# Side-chain swaps in a nanobody against a bacterial EndoU protein

The starting design was a 115-residue nanobody modelled against a bacterial EndoU nuclease domain-containing protein from Eubacteriales. All structures and binding outcomes here were computed, and none came from an assay.

Target sequence: MGSAKGAAEAGKLKSIGNGAWQSTEGLIYEQGSKQGNRVLHVLEHTSPDPSKPLHTVFNAGKDKVLGLVDEAWSMRGSVTSTLQKNGNQVLDIPMGKVIGTNGEATIRIVVENGTSKIVTSFPVK

Starting design: QVQLVESGGGLVQAGGSLRLSCAASGFTDGMRINYWYRQAPGKEREWVAAILEFVKLREYADSVKGRFTISRDNAKNTVYLQMNSLKPEDTAVYYCYVEGKNRYWGQGTQVTVSA

This is the structural model for those sequences.
């Protein structure tokens, strides 16, 4: 059963130490091995990036997007994950509404294999 | 070039207060997470507080929650750590840390809390 919560409650991050953040629904945003925190990676998808040809953009602004991703995460039980070659798992969650600037209605969430540690999230068709 | 300059450290008696500042300059792009870390002699560096400037989120280590407050003055590009009800266990070098496109550490400021 997916959450119908507003962005302010869903996606509220709590620190769990060592630069890691946990969402209400249990996504873990950690510092990346080479670069900054995965919160920033997700937030990059709130603005266009012409240097990246496949970059997609959430309709939600920075103040709402983490809640939207957490809402998608809450519905993860309704989808089957796909394993990438690098060992990450991909979940494509249909949201039943348009959530991306090019009409996307599915949110992709990428996590480290067997975990709730988010790598990134963005709209897909 | 990016610079982080901490100030406000010093010697204080238990129960006292200090306000640390981290003035940032040289950043040319937007999103950053601002942290305070500390390192006591002989211990690993530990996280103290963080502020996500773009979503009004402030978080604290359990050991300082209710006593320390992180804040930001956007006009001055400065992050603060207000430390109240200080304990000898808070004695450490306090570091400003910024995550953005790159990672930046300040040089640290010493806080010493006497019994």
């Amino acid at each position: 059963m997916g959450s119908a919560k507003g962005a302010a409650e869903a996606g509220k991050l709590k620190s769990i130490g060592n630069g890691a953040w946990q969402s209400t629904e249990g996504l873990i945003y950690e510092q990346g091995s080479k670069q900054g925190n995965r919160v920033l990676h997700v937030l990059e998808h709130t603005s266009p990036d012409p240097s990246k040809p496949l970059h997609t953009v959430f309709n939600a602004g920075k103040d709402k997007v983490l809640g939207l991703v957490d809402e998608a995460w809450s519905m993860r039980g309704s989808v089957t994950s796909t394993l990438q070659k690098n060992g990450n798992q991909v979940l494509d969650i249909p949201m039943g509404k348009v959530i991306g600037t090019n009409g996307e209605a599915t949110i992709r969430i990428v996590v480290e294999n067997g975990t709730s540690k988010i790598v990134t999230s963005f709209p897909v068709k | 070039q990016v610079q982080l300059v901490e100030s406000g450290g010093g010697l204080v008696q238990a129960g006292g207060s200090l306000r640390l500042s981290c003035a940032a300059s040289g950043f040319t792009d937007g999103m950053r997470i601002n942290y305070w870390y500390r390192q006591a002699p002989g211990k690993e560096r530990e996280w103290v507080a963080a502020i996500l400037e773009f979503v009004k989120l402030r978080e604290y280590a359990d050991s300082v929650k209710g006593r320390f407050t992180i804040s930001r003055d956007n006009a001055k590009n400065t992050v603060y750590l207000q430390m109240n009800s200080l304990k000898p266990e808070d004695t450490a070098v306090y570091y400003c840390y910024v995550e953005g496109k790159n990672r930046y550490w300040g040089q640290g400021t010493q806080v010493t809390v006497s019994a």

Numbering runs sequentially along each chain, without an antibody scheme. In the binder's CDR1, M31 lay against target L43, E44 and K62, and I33 against target N37 and L40. In CDR2, A50 and L52 met target W21, F54 covered target V39, L40 and L43, L57 touched target L13, and E59 rested on target K14, S15 and W21. Framework W47 contacted target S15 and G17. In CDR3, E99 and R103 hydrogen-bonded to the target loop running from Q31 to N37.

Every swap was made in the binder, starting from the best design so far, called the reference.

## Design 1: I33→T

I33→T was predicted to underperform the reference by a wide margin. Isoleucine had packed against target N37 and L40, whereas the variant had no reliable pose. A shorter, more polar side chain probably covered the leucine poorly.

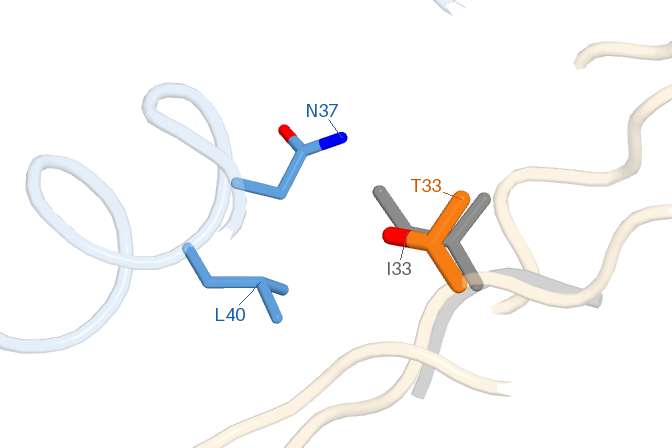
I33→T beside target N37 and L40, with the old side chain gray, the new one orange and target residues blue. These views use one predicted model apiece and draw its polar contacts as dashes; only those that persist from model to model count as bonds in the text.

## Design 2: Y35→T

Y35→T was a probable impairment on this target. Tyrosine had only grazed target G19, W21 and N37, and the variant could not be placed confidently. Threonine's shorter reach may have mattered, though such light contacts explained little.

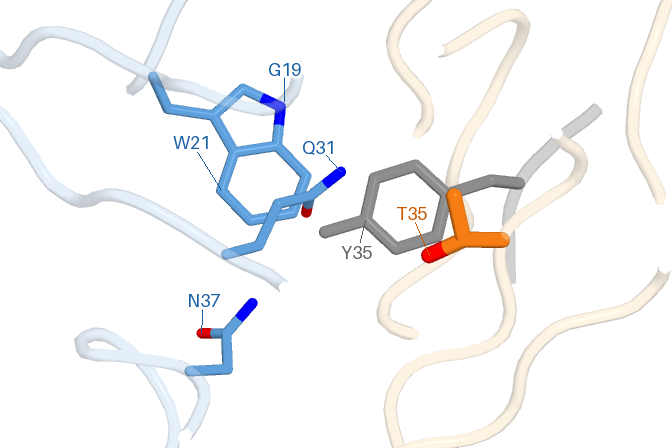
Y35→T with target G19, W21, Q31 and N37.

## Design 3: I33→R and G100→D

Under I33→R and G100→D, predicted affinity fell sharply. No dependable pose emerged. Both swaps put charge near hydrophobic target L40, which I33 had contacted and G100 had brushed. That was a plausible cost, but neither swap was tested alone.

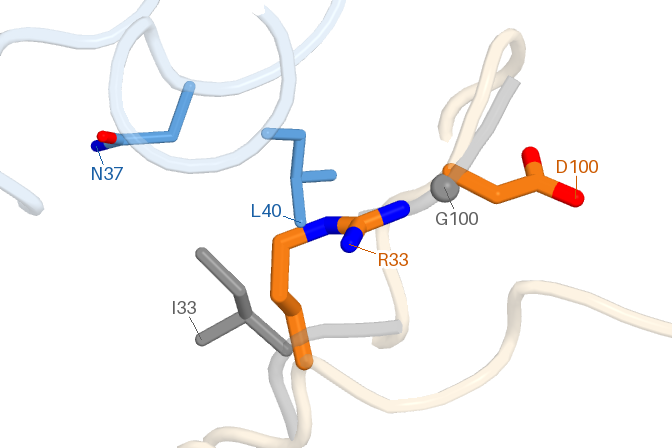
I33→R and G100→D laid onto the reference pose, near target N37 and L40.

## Design 4: L52→F and R103→N

The pair L52→F and R103→N was predicted to underperform the reference. L52 had rested on target W21, and R103 had hydrogen-bonded to the backbone of target G32 and Q35. The ring may have fitted poorly, or asparagine fallen short, but the new pose was too uncertain to tell.

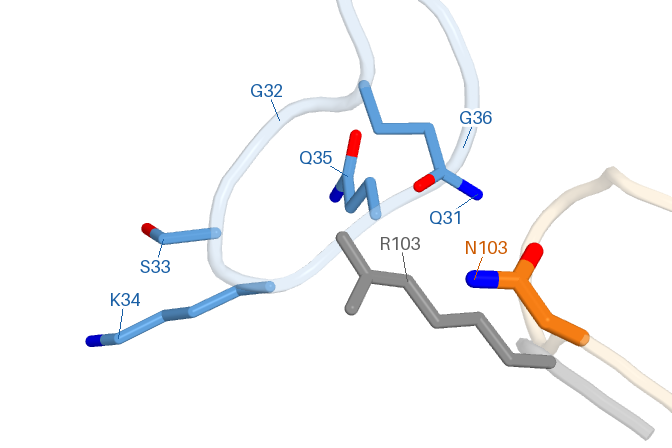
R103→N beside the target loop from Q31 to G36.

## Design 5: E99→T

E99→T was a probable wash. Threonine kept glutamate's hydrogen bond and packing with target Q31 but gave up contact with target G36 and N37, suggesting that a short polar side chain sufficed here. The starting design remained the reference.

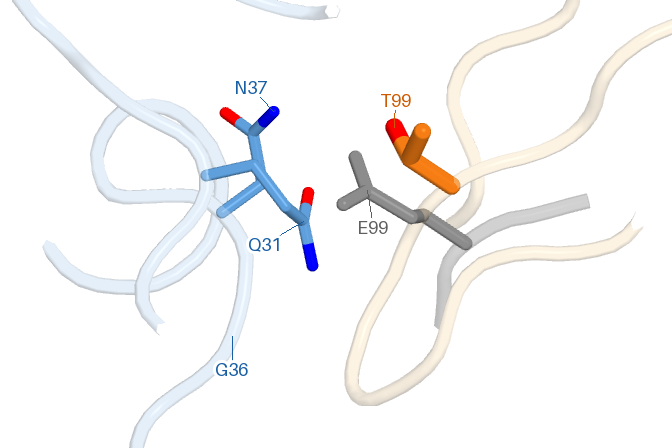
E99→T with target Q31, G36 and N37.

## Design 6: L52→D, L57→F, Y97→H and R103→Y

Under L52→D, L57→F, Y97→H and R103→Y, modelled affinity dropped steeply. The leucines had contacted target W21 and L13, Y97 had skimmed target Q31, and R103 had bonded to the target loop's backbone. The variant found no convincing placement. Aspartate beside an aromatic surface was one possible cause among four.

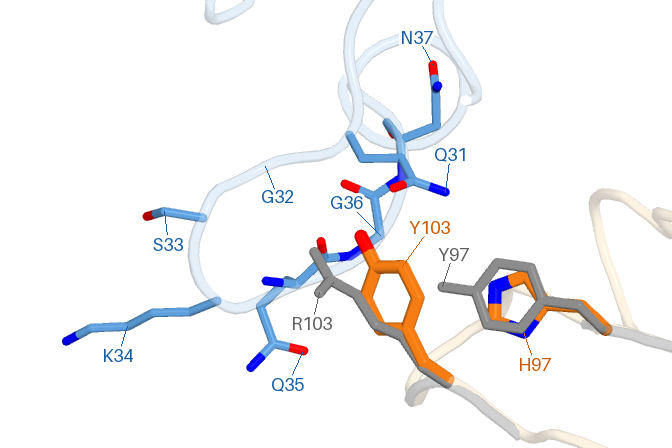
R103→Y and Y97→H laid onto the reference pose, along target Q31 to N37.

## Design 7: Y97→Q and R103→H

Together, Y97→Q and R103→H were predicted to outperform the reference. Q97 made no steady contact where tyrosine had grazed target Q31. H103 packed against that glutamine, replacing arginine's bonds to the backbone of target G32 and Q35. Elsewhere, binder Y37 gained a hydrogen bond to the backbone of target G19, so the benefit may have come from a shift in seating. Both swaps were carried forward.

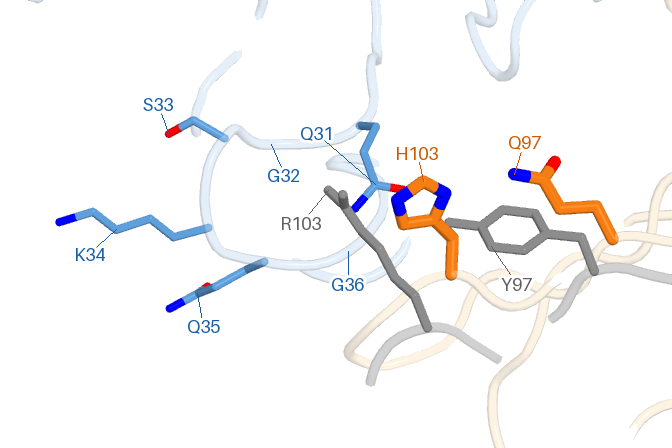
R103→H and Y97→Q beside target Q31 to G36.

## Design 8: I33→F and Y35→M

I33→F with Y35→M was a probable impairment, and a large one. In the new reference, I33 touched target W21, N37 and L40, while Y35 packed against target G19 and W21 and hydrogen-bonded to the latter. The variant's pose was unresolved. Phenylalanine may have crowded its site, and methionine lacked tyrosine's ring and hydroxyl.

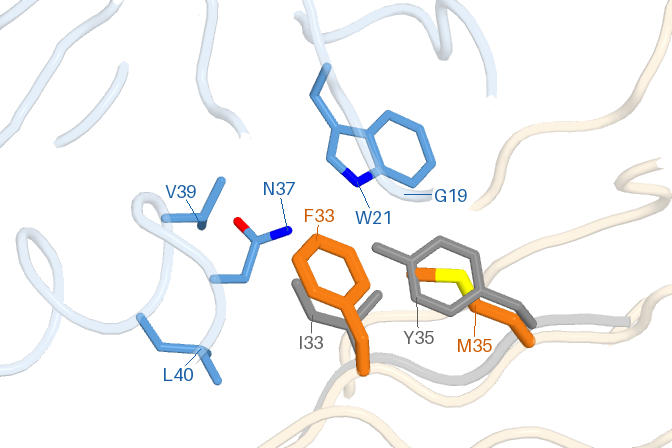
I33→F and Y35→M with target G19, W21, N37 and L40.

## Design 9: Y35→L, L52→W, F54→R and L57→I

Under Y35→L, L52→W, F54→R and L57→I, computed affinity fell heavily. Y35 had engaged target G19 and W21, and L57 target L13, while L52 had no steady partner and F54 only brushed target K62. With no trustworthy new pose, loss of the tyrosine's hydrogen bond was just one candidate explanation.

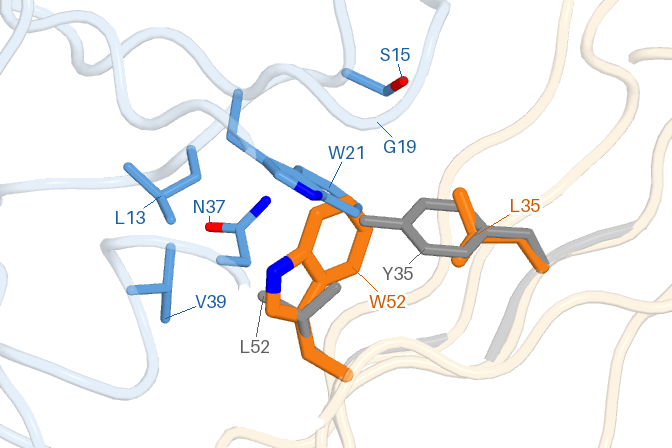
L52→W and Y35→L laid onto the reference pose, near target L13, G19 and W21.

## Design 10: A50→T and L52→R

The pair A50→T and L52→R was predicted to fall far below the reference. A50 had sat against target W21, while L52 lacked a consistent contact. The variant could not be positioned reliably. Either extra bulk beside the tryptophan or the new charge could have interfered.

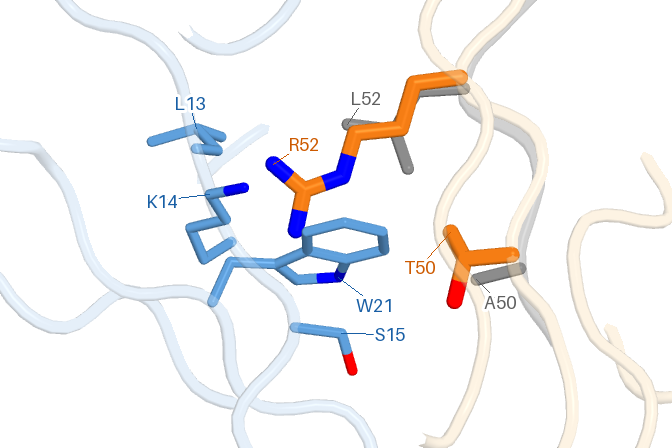
L52→R and A50→T laid onto the reference pose, near target L13, K14, S15 and W21.

## Design 11: E99→T

E99→T, now alongside binder Q97 and H103, was a probable improvement. Glutamate had contacted target Q31 and N37, hydrogen-bonding to N37; threonine both packed against and bonded to Q31. Binder Y35 gained a bond to the backbone of target G19, and H103 reached target G36, while binder W47 and E59 lost contact with target G17 and K14, respectively. A swap that had been neutral thus seemed to depend on its CDR3 neighbours. It joined the reference.

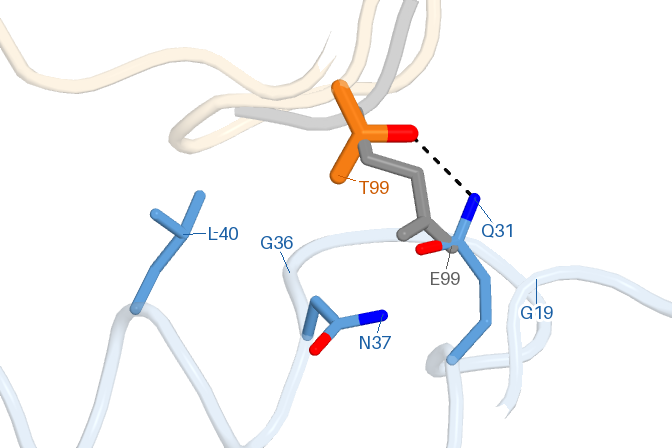
E99→T with target G19, Q31, G36, N37 and L40.

## Design 12: I33→T

Under I33→T, predicted affinity again went down sharply. Isoleucine had still been resting on target N37 and L40, and threonine again left the pose uncertain. The altered CDR3 apparently could not compensate for lost hydrophobic packing.

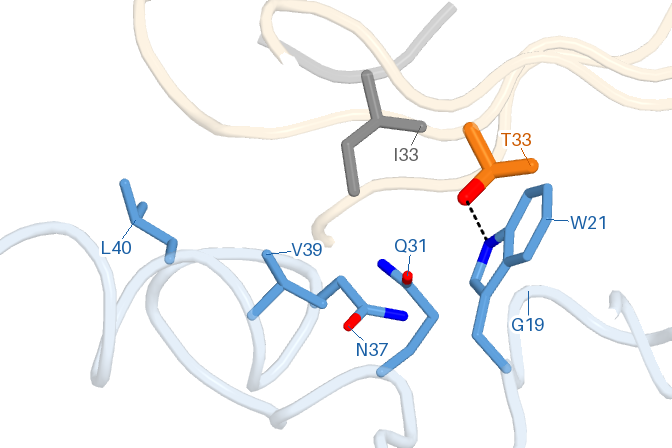
I33→T amid target W21, N37, V39 and L40.

## Design 13: V55→I and L57→F

V55→I with L57→F was predicted to underperform the reference greatly. I55 packed against target K62, which valine had only grazed, and F57 contacted target W21 as well as L13. Binder Y35 traded its hydrogen bond to target W21 for one to Q31, E59 gained contact with target S15, and K101 lost a backbone bond to target G36. The lost bonds may have outweighed the added packing.

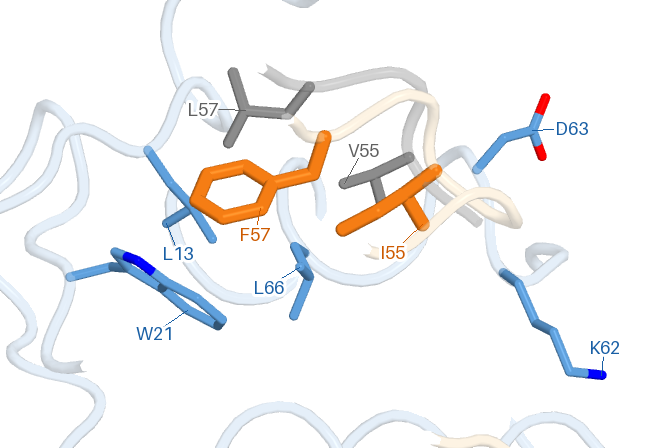
V55→I and L57→F with target L13, W21, K62, D63 and L66.

## Design 14: I33→H and L57→I

I33→H with L57→I was a probable severe impairment. No credible pose replaced the contacts of I33 with target N37 and L40 or of L57 with target L13. A poor fit for polar histidine would agree with earlier swaps at position 33, although L57→I could also have contributed.

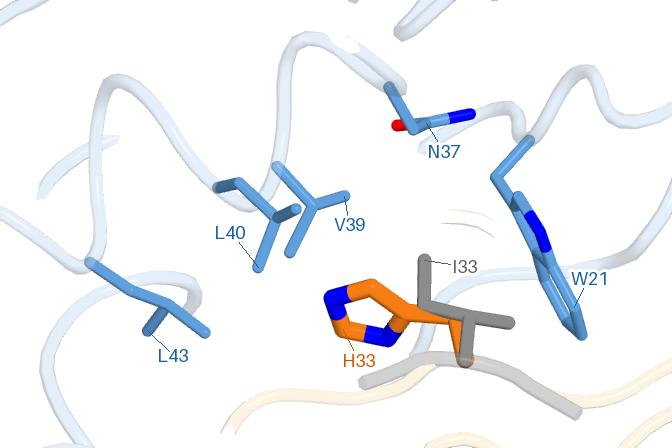
I33→H with target W21, N37, V39, L40 and L43.

## Design 15: L52→M, V55→I, G100→D and N102→G

Under L52→M, V55→I, G100→D and N102→G, predicted affinity went up. Where leucine had met only target W21, flexible methionine also reached L13 and V39. I55 turned glancing contacts with target K62 and D63 into packing. D100 and G102, like their predecessors, only skimmed the target. Binder F54 gained target L40 and L43, while M31 lost target E44. Fuller hydrophobic coverage was a plausible reason, though no swap was isolated. All four were kept.

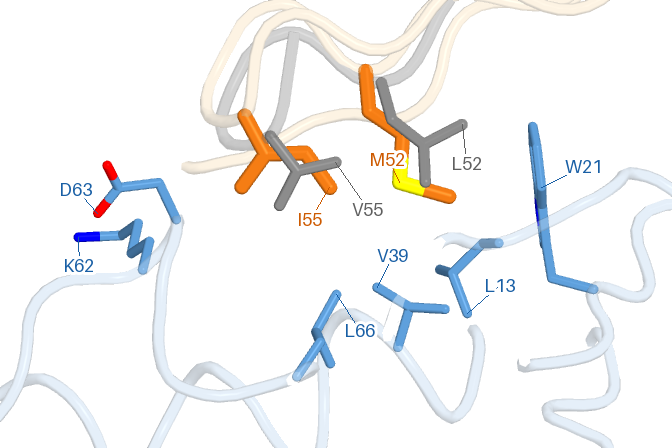
V55→I and L52→M with target L13, W21, V39, K62 and D63.

## Design 16: M52→I, I55→L, Q97→Y and T99→L

The set M52→I, I55→L, Q97→Y and T99→L was predicted to trail far behind the reference. M52 had spanned target L13, W21 and V39, and I55 had met target K62 and D63. Q97 and T99 had both hydrogen-bonded to target Q31, which a leucine side chain cannot do. Lacking a reliable pose, the result could reflect lost bonds, altered packing or both.

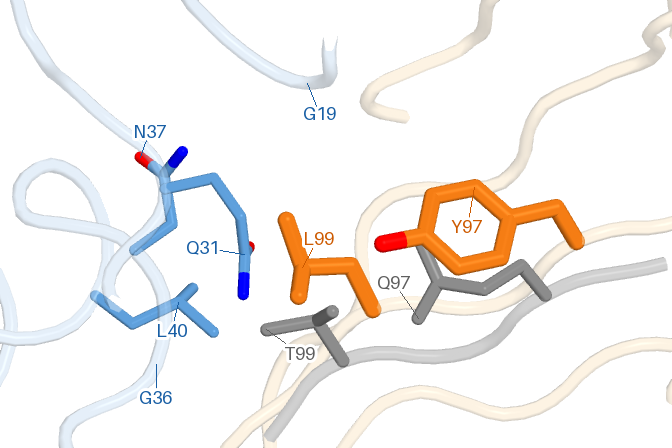
T99→L and Q97→Y near target Q31, G36 and N37.

## The final design and what the target wants

Design 15 was the best overall, with a confidently modelled interface and far better predicted binding than the start. It carried L52→M, V55→I, Y97→Q, E99→T, G100→D, N102→G and R103→H.

Final sequence: QVQLVESGGGLVQAGGSLRLSCAASGFTDGMRINYWYRQAPGKEREWVAAIMEFIKLREYADSVKGRFTISRDNAKNTVYLQMNSLKPEDTAVYYCQVTDKGHYWGQGTQVTVSA

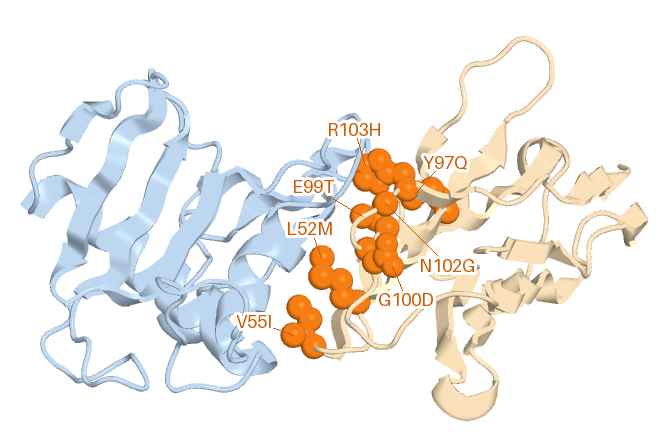
The final complex, with the target pale blue, the binder pale orange and side chains that differ from the start as orange spheres.

The predictions favored hydrophobic cover for target L40 and L43, supplied by binder M31, I33 and F54. Around target W21, they favored small A50, flexible M52 and aliphatic L57, with Y35 providing both a ring and hydrogen bonds. Binder Y35 and Y37 also bonded to the backbone of target G19.

Along the target loop, they favored neutral polar side chains: binder Q97 and T99 bonded to target Q31, and H103 to the backbone of target G32 and Q35. Binder K101 added a backbone bond to target G36 and a salt bridge to target E44.

The clearest swaps to avoid were threonine at binder position 33 or 35, each tested alone. Every other design that replaced I33, Y35 or L57, or put charge at position 52, also had much weaker predicted binding, though always with accompanying swaps.